A phenylalanine on a strand near the N-terminus marks this site on an alphaproteobacterial trans-aconitate 2-methyltransferase, where it forms a hydrophobic patch with a neighbouring helix. The binder was a 113-residue nanobody, numbered sequentially here rather than by an antibody scheme. All structures and outcomes below came from computation, not from binding measurements.

Target: MKKGGTFAFQVPHNMDAPSHALMRATANEGPWAAKLKNVREIAVLDPAGYYEILAPHAQSVDIWETEYLHVLRGDDAVYHWVSGTGLRPFVQALDAAEREHFIVAYKAKLNTAYPMRTDGATLFPFKRMFVVVRV

Starting nanobody: DVQLQASGGGSVQAGGSLRLSCVASQNIDSFLEVGWYRQVPGSQRERVALIIGIFIYIAGSVEGRFTISRDNAKNSIYLQMNNLKPEDSAVYYCRAQDYFGYWGQGTQVTVSS

Computed backbone of the complex, before any changes:
Amino acid sequence: MKKGGTFAFQVPHNMDAPSHALMRATANEGPWAAKLKNVREIAVLDPAGYYEILAPHAQSVDIWETEYLHVLRGDDAVYHWVSGTGLRPFVQALDAAEREHFIVAYKAKLNTAYPMRTDGATLFPFKRMFVVVRV
Amino acid sequence: DVQLQASGGGSVQAGGSLRLSCVASQNIDSFLEVGWYRQVPGSQRERVALIIGIFIYIAGSVEGRFTISRDNAKNSIYLQMNNLKPEDSAVYYCRAQDYFGYWGQGTQVTVSS
Repeated sequence: MKKGGTFAFQVPHNMDAPSHALMRATANEGPWAAKLKNVREIAVLDPAGYYEILAPHAQSVDIWETEYLHVLRGDDAVYHWVSGTGLRPFVQALDAAEREHFIVAYKAKLNTAYPMRTDGATLFPFKRMFVVVRV
Repeated sequence: DVQLQASGGGSVQAGGSLRLSCVASQNIDSFLEVGWYRQVPGSQRERVALIIGIFIYIAGSVEGRFTISRDNAKNSIYLQMNNLKPEDSAVYYCRAQDYFGYWGQGTQVTVSS
């Protein structure tokens, strides 16, 4: 490992946010539960977990989190936000009829957790972890 | 979806060596973390060796004996296991992750005394 180098990365730390917890809840509560069992694997460590892995060979490890408040517009805004990313593995494992029913059920849960405000905005907190390692 | 295929397990006498391989269905440089875990029946999977960017993690119990590497051109991750001990017997799983984690099916390593 080179001395004096810097390595940095960032990852979402949002597995417990309603947007992602409700994906798992919807996956467990429908006829598709057996099909979706393996799609639910969670990967990101807590900050202390990354410190444990990185610190033995580092001069310094800096870890912090930033929670962004996204101001989204339109109907089902959180659904549309996650549909291109975190939701894809779930829906891709389903046939067309299952997918339609899954999406309807998931949207209903999202609309309860992230209600549209009277001004038309849906507020969506989104947390990312940042890690900088100096050697 | 990402598929990981682990191989290279087998039976070996204590003191021997094995090399595990894991082939991914997509470029492994797209993942934040790749590596190897192991599991003995009745226990949770434990970390053995990981690559996170340029950093390498090796569990204390195997430090000095195991080496992890990768070959991006072959979409492959390797675990070289030297001076094997009976307590290294387990099913070894490769893992890759970005937002979600992906597991290989595992390969059995059995070390006899």

That phenylalanine is target F9. Each step made substitutions in the baseline, meaning the best design up to that point, and was compared with it.

The first step was Y99F in CDR3, where the tyrosine packed against target P12. Predicted affinity decreased. The variant had no reliable pose, so a role for the missing hydroxyl could only be guessed at.

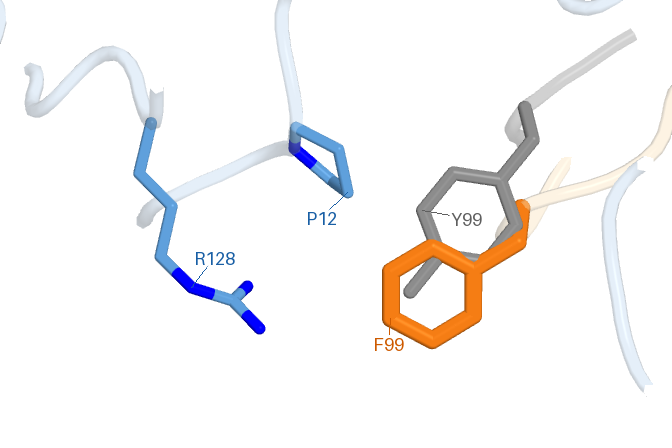
Y99F beside target P12 and R128, with the old side chain gray, the new one orange and target residues blue. Throughout, dashed lines are the polar contacts of just the one model drawn; the description keeps to bonds found in a majority of the models.

G53P in CDR2 came together with G101K in CDR3. G53 grazed target F7, and G101 made a backbone-to-backbone hydrogen bond with target E41. The pair was predicted to be strongly deleterious, and the model could not place the binder with confidence. Either glycine may have allowed a backbone shape that its replacement could not adopt.

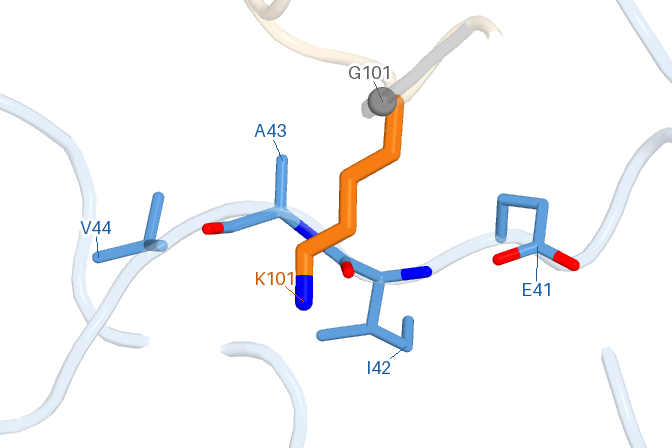
G101K, laid onto the earlier pose, near target E41, I42, A43 and V44.

I54V shortened a CDR2 side chain that rested on target F7. This was predicted to be neutral, and the baseline stayed. Valine touched both F7 and M1, suggesting that the extra carbon had contributed little.

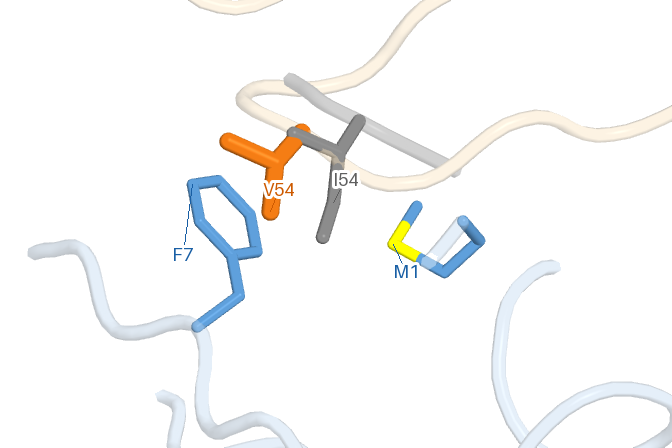
I54V with target M1 and F7.

Y99W put a larger ring in place of the tyrosine on target P12. It was predicted to be harmful, and no dependable pose emerged. With phenylalanine also worse, aromatic character alone seemed insufficient here.

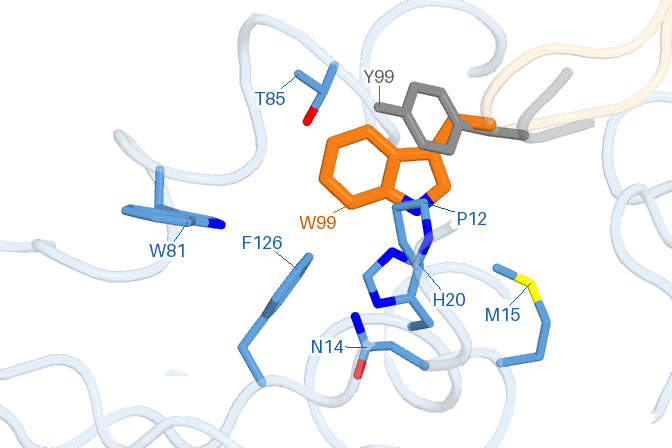
Y99W among target P12, N14, H20 and W81.

In CDR1, L32W replaced the leucine that packed on target F9. Predicted affinity fell sharply. The binding mode became uncertain, plausibly because the indole was too bulky to sit against the strand.

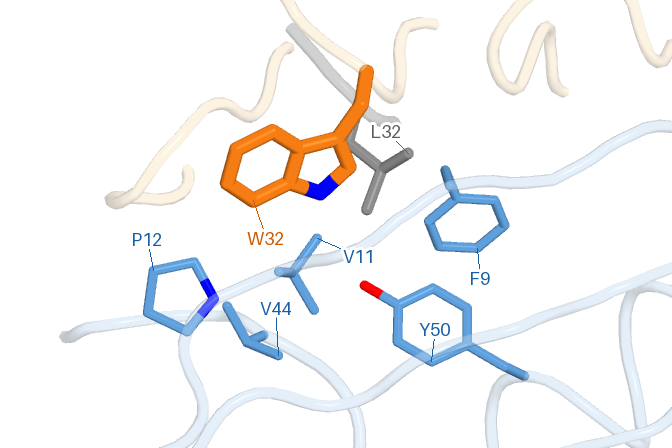
L32W near target F9, V11 and Y50.

Y57H changed a CDR2 tyrosine lying against target helix residue I53. Predicted affinity increased, and this became the baseline. The histidine kept that packing and hydrogen-bonded to the I53 backbone and to the target's own H57, which also gained a bond to the backbone of binder I56. A smaller ring able to donate and accept hydrogen bonds probably suited this end of the helix.

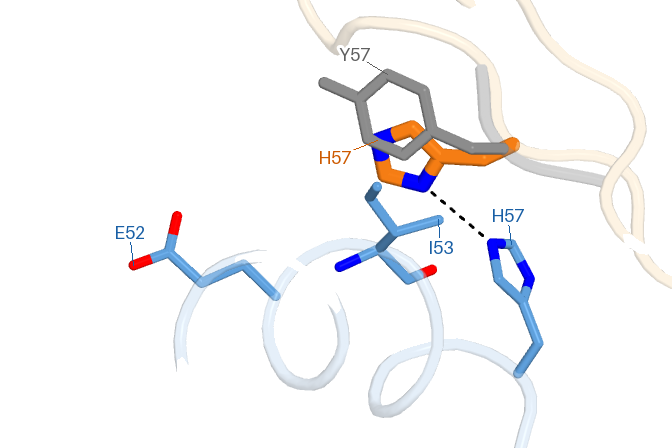
Y57H with target E52, I53 and H57.

The next step combined L32D, at the leucine on target F9, with I56V, at the residue whose backbone bonded to target H57. Together they were predicted to be deleterious, leaving no trustworthy pose. A carboxylate against a phenyl ring was the likelier culprit, though neither substitution was tested alone.

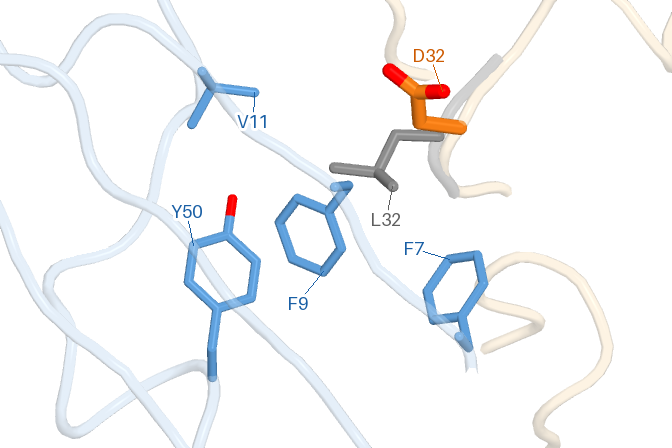
L32D, laid onto the earlier pose, near target F7, F9, V11 and Y50.

Y99D removed a tyrosine that by now packed on target P12, I42 and V44 and hydrogen-bonded to N14, H20 and the A43 backbone. The substitution was predicted to be harmless, with no gain, and was not kept. In a shifted pose, aspartate still touched P12 and formed a salt bridge with target R128, while binder E33 gained a hydrogen bond to target Y50. The new contacts apparently just offset those lost.

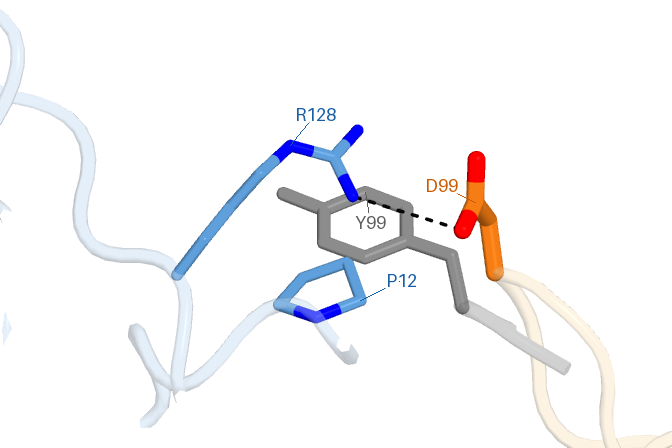
Y99D with target P12 and R128, the old binder laid onto the new pose.

I52F enlarged a CDR2 residue that packed on target Y50 and L54. It was predicted to be beneficial and entered the baseline. Phenylalanine kept both contacts and reached target F7, F9 and I53 as well, probably fitting the patch between strand and helix better than the β-branched isoleucine had.

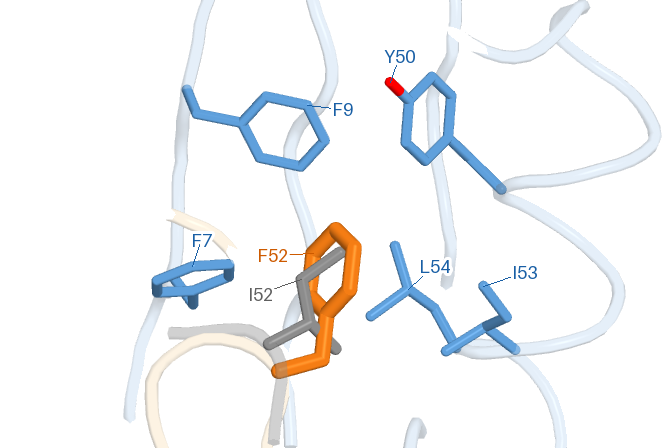
I52F among target F7, F9, Y50, I53 and L54.

F100R and G101N were then paired in CDR3. F100 had packed on target R40, I42 and P89, and G101 had bonded to the E41 backbone. Predicted affinity dropped steeply, with no convincing pose. Arginine near target R40 and R88 may have been repelled, or the glycine may have been needed; the step could not separate these explanations.

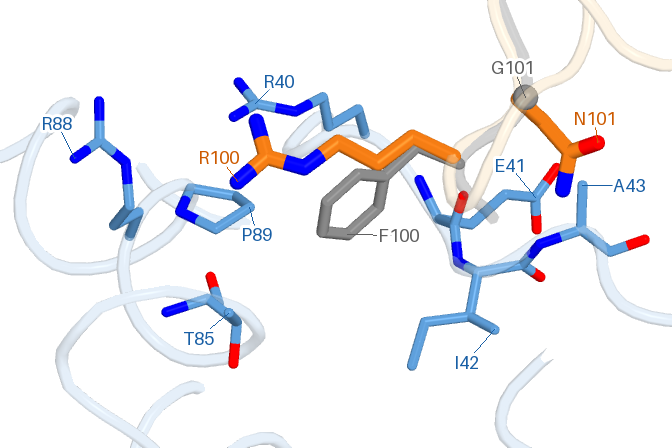
F100R and G101N, laid onto the earlier pose, near target R40, E41, R88 and P89.

E33Q removed the charge from a CDR1 residue that only brushed target I53. This was predicted to be helpful and was carried forward. Glutamine made only glancing contact with target Y50 and I53, so the contacts did not explain the gain.

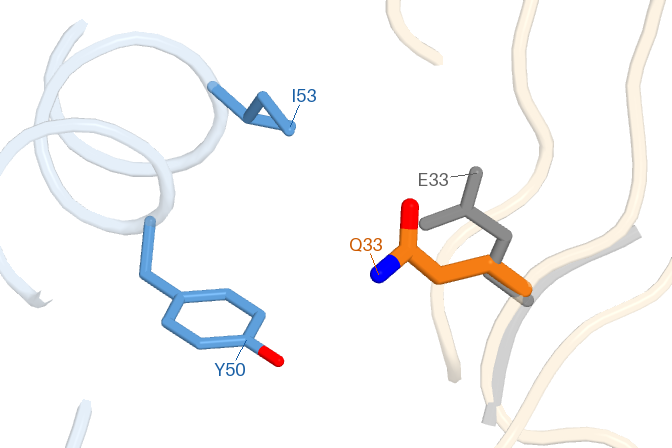
E33Q beside target Y50 and I53.

L32I moved the branch point of the leucine, which now touched target F7 and F9. Predicted affinity went down. Isoleucine traded F7 for V11, while binder I54 lost target F7 and binder F55 lost target L54. The shape of leucine, beyond its hydrophobicity, seemed to help seat CDR2.

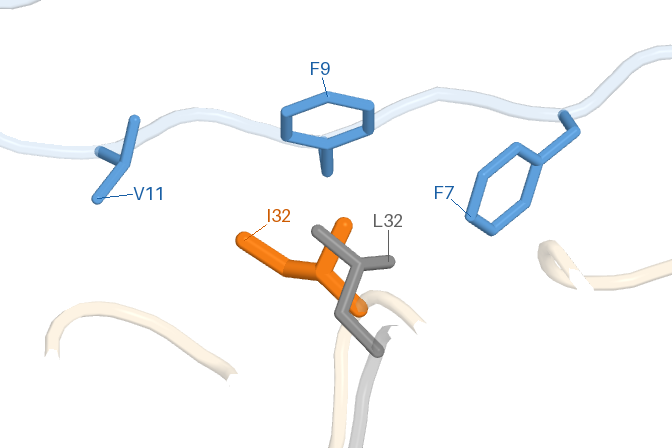
L32I with target F7, F9 and V11.

F52L was combined with Y99D. F52 had spanned target F7, F9, Y50, I53 and L54, while Y99 packed on V11, P12, I42 and V44 and bonded to N14 and the A43 backbone. Predicted affinity rose, and both joined the baseline. The pose shifted: L52 held target F9, Y50 and L54, D99 touched P12 and paired with R128, and binder Q33 bonded to target Y50. Y99D alone had been neutral on an earlier baseline, so the two may have cooperated, but the credit could not be divided.

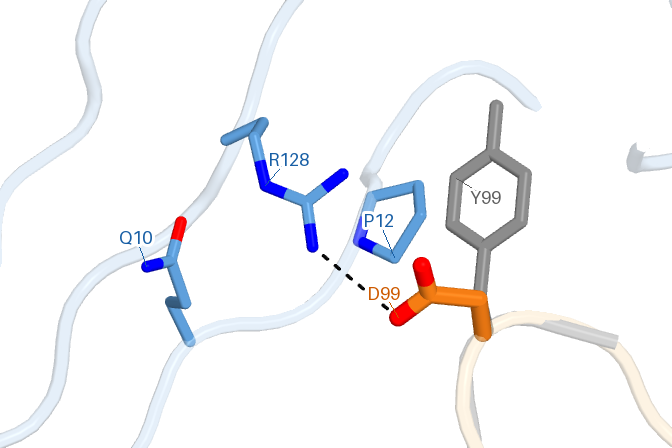
Y99D with target Q10, P12 and R128, the old binder laid onto the new pose.

L50F enlarged a CDR2 leucine that skimmed target L45 and I53. It was predicted to be very harmful. The ring packed on I53, but the binder lost contacts from D1 to target Q92, Q33 to Y50 and Y37 to A43. The added bulk probably pushed the surfaces out of register.

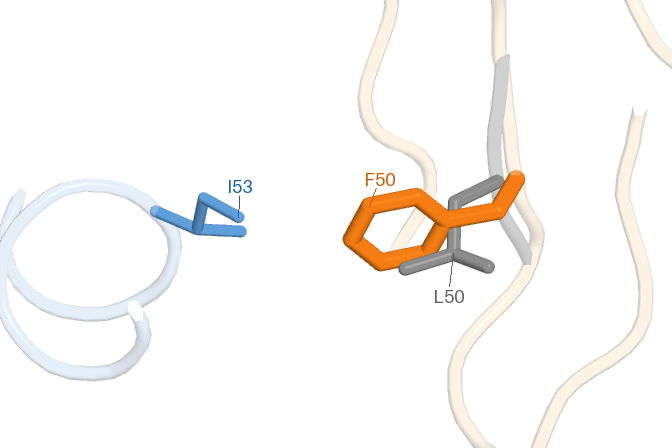
L50F against target I53, the old binder laid onto the new pose.

I54W replaced an isoleucine that by then made only faint contact with target M1. Predicted affinity decreased greatly. Tryptophan packed on M1 and F7, yet binder I56 lost its bond to target H57, and framework W103 lost target N38 and its bond to the E41 backbone. Making room for the indole apparently disturbed the wider interface.

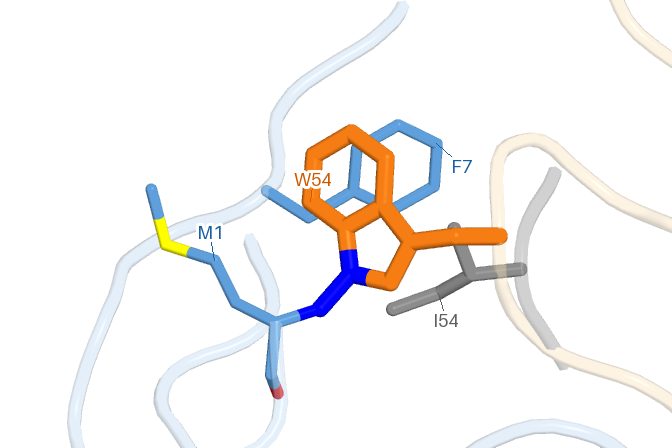
I54W with target M1 and F7.

L52Y changed the leucine nestled among target F9, Y50 and L54. The substitution was predicted to be highly deleterious. In a shifted pose, tyrosine touched only target I53, and binder L32 came off F9. Since phenylalanine had fitted on an earlier baseline, the hydroxyl was a likely problem, although the newer pose may also have left less room.

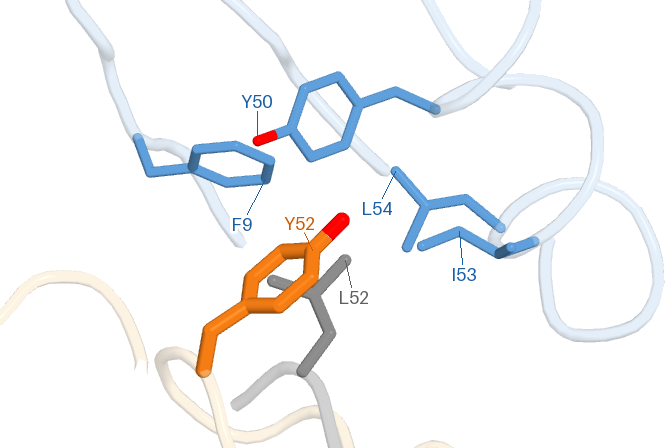
L52Y near target F9, Y50, I53 and L54.

Q33E restored the charge at the residue hydrogen-bonded to target Y50. Predicted affinity was essentially unchanged, so glutamine stayed. Glutamate kept the bond and packed on Y50 too, suggesting that either side chain could serve in this pose and that the earlier preference depended on context.

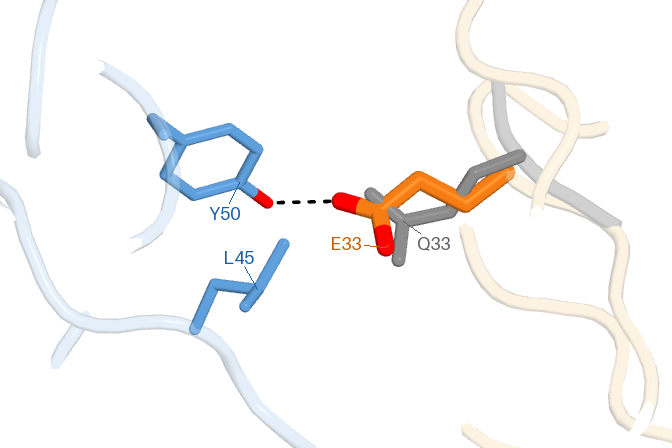
Q33E with target L45 and Y50.

I54P was paired with F100N. I54 scarcely reached target M1, while F100 packed on target T85, G86, R88 and P89. The combination was predicted to be beneficial and became the baseline. Proline packed on M1 and F7, and asparagine touched T85 and hydrogen-bonded to the T85 and G86 backbone. A stiffer CDR2 turn or a polar partner for the target loop could each have helped; neither was isolated.

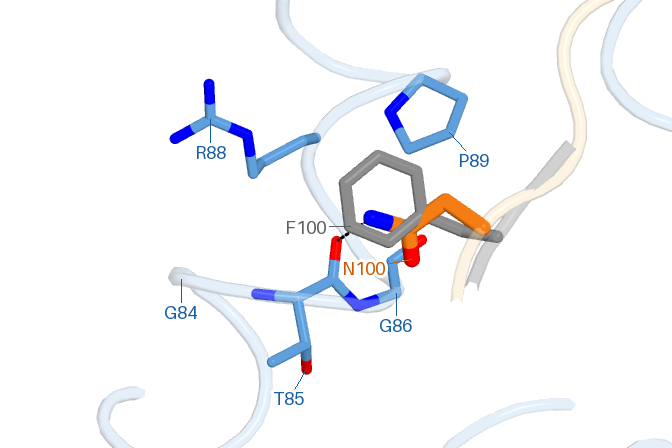
F100N with target G84, T85, G86, R88 and P89.

That design was the best overall, carrying E33Q, I52L, I54P, Y57H, Y99D and F100N. Its modelled interface was confident, and its predicted affinity was far above that of the start.

Final nanobody: DVQLQASGGGSVQAGGSLRLSCVASQNIDSFLQVGWYRQVPGSQRERVALILGPFIHIAGSVEGRFTISRDNAKNSIYLQMNNLKPEDSAVYYCRAQDDNGYWGQGTQVTVSS

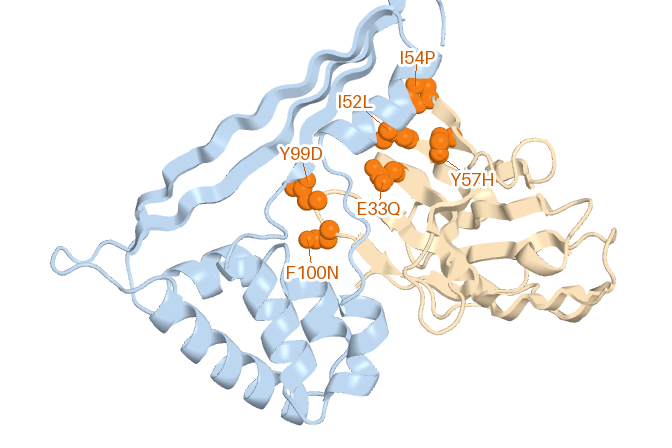
The final complex, with the target pale blue, the binder pale orange and side chains that differ from the start as orange spheres.

For this target, the predictions favored a closely fitted hydrophobic core: binder L32 on target F7 and F9, leucine (or, in the earlier pose, phenylalanine) at 52 against F9, Y50 and L54, a compact residue at 54, and the unchanged F55 reaching V133 and V135. Around it they favored polar partners, with histidine at binder 57 beside target I53 and glutamine or glutamate at 33 for target Y50. Aspartate at 99 for target R128 and asparagine at 100 for the T85–G86 backbone also belonged to the best design, though each gained only as part of a pair. Framework residues Y37, R45 and W103 covered target N38, E41 and A43.

The predictions disfavored large rings at binder 32, 50 and 54, isoleucine at 32, tyrosine at 52, and phenylalanine or tryptophan at 99. Both pairs that replaced G101 also fared badly, which argued for keeping it. Added bulk was often costly even when it made new local contacts, because contacts elsewhere were lost.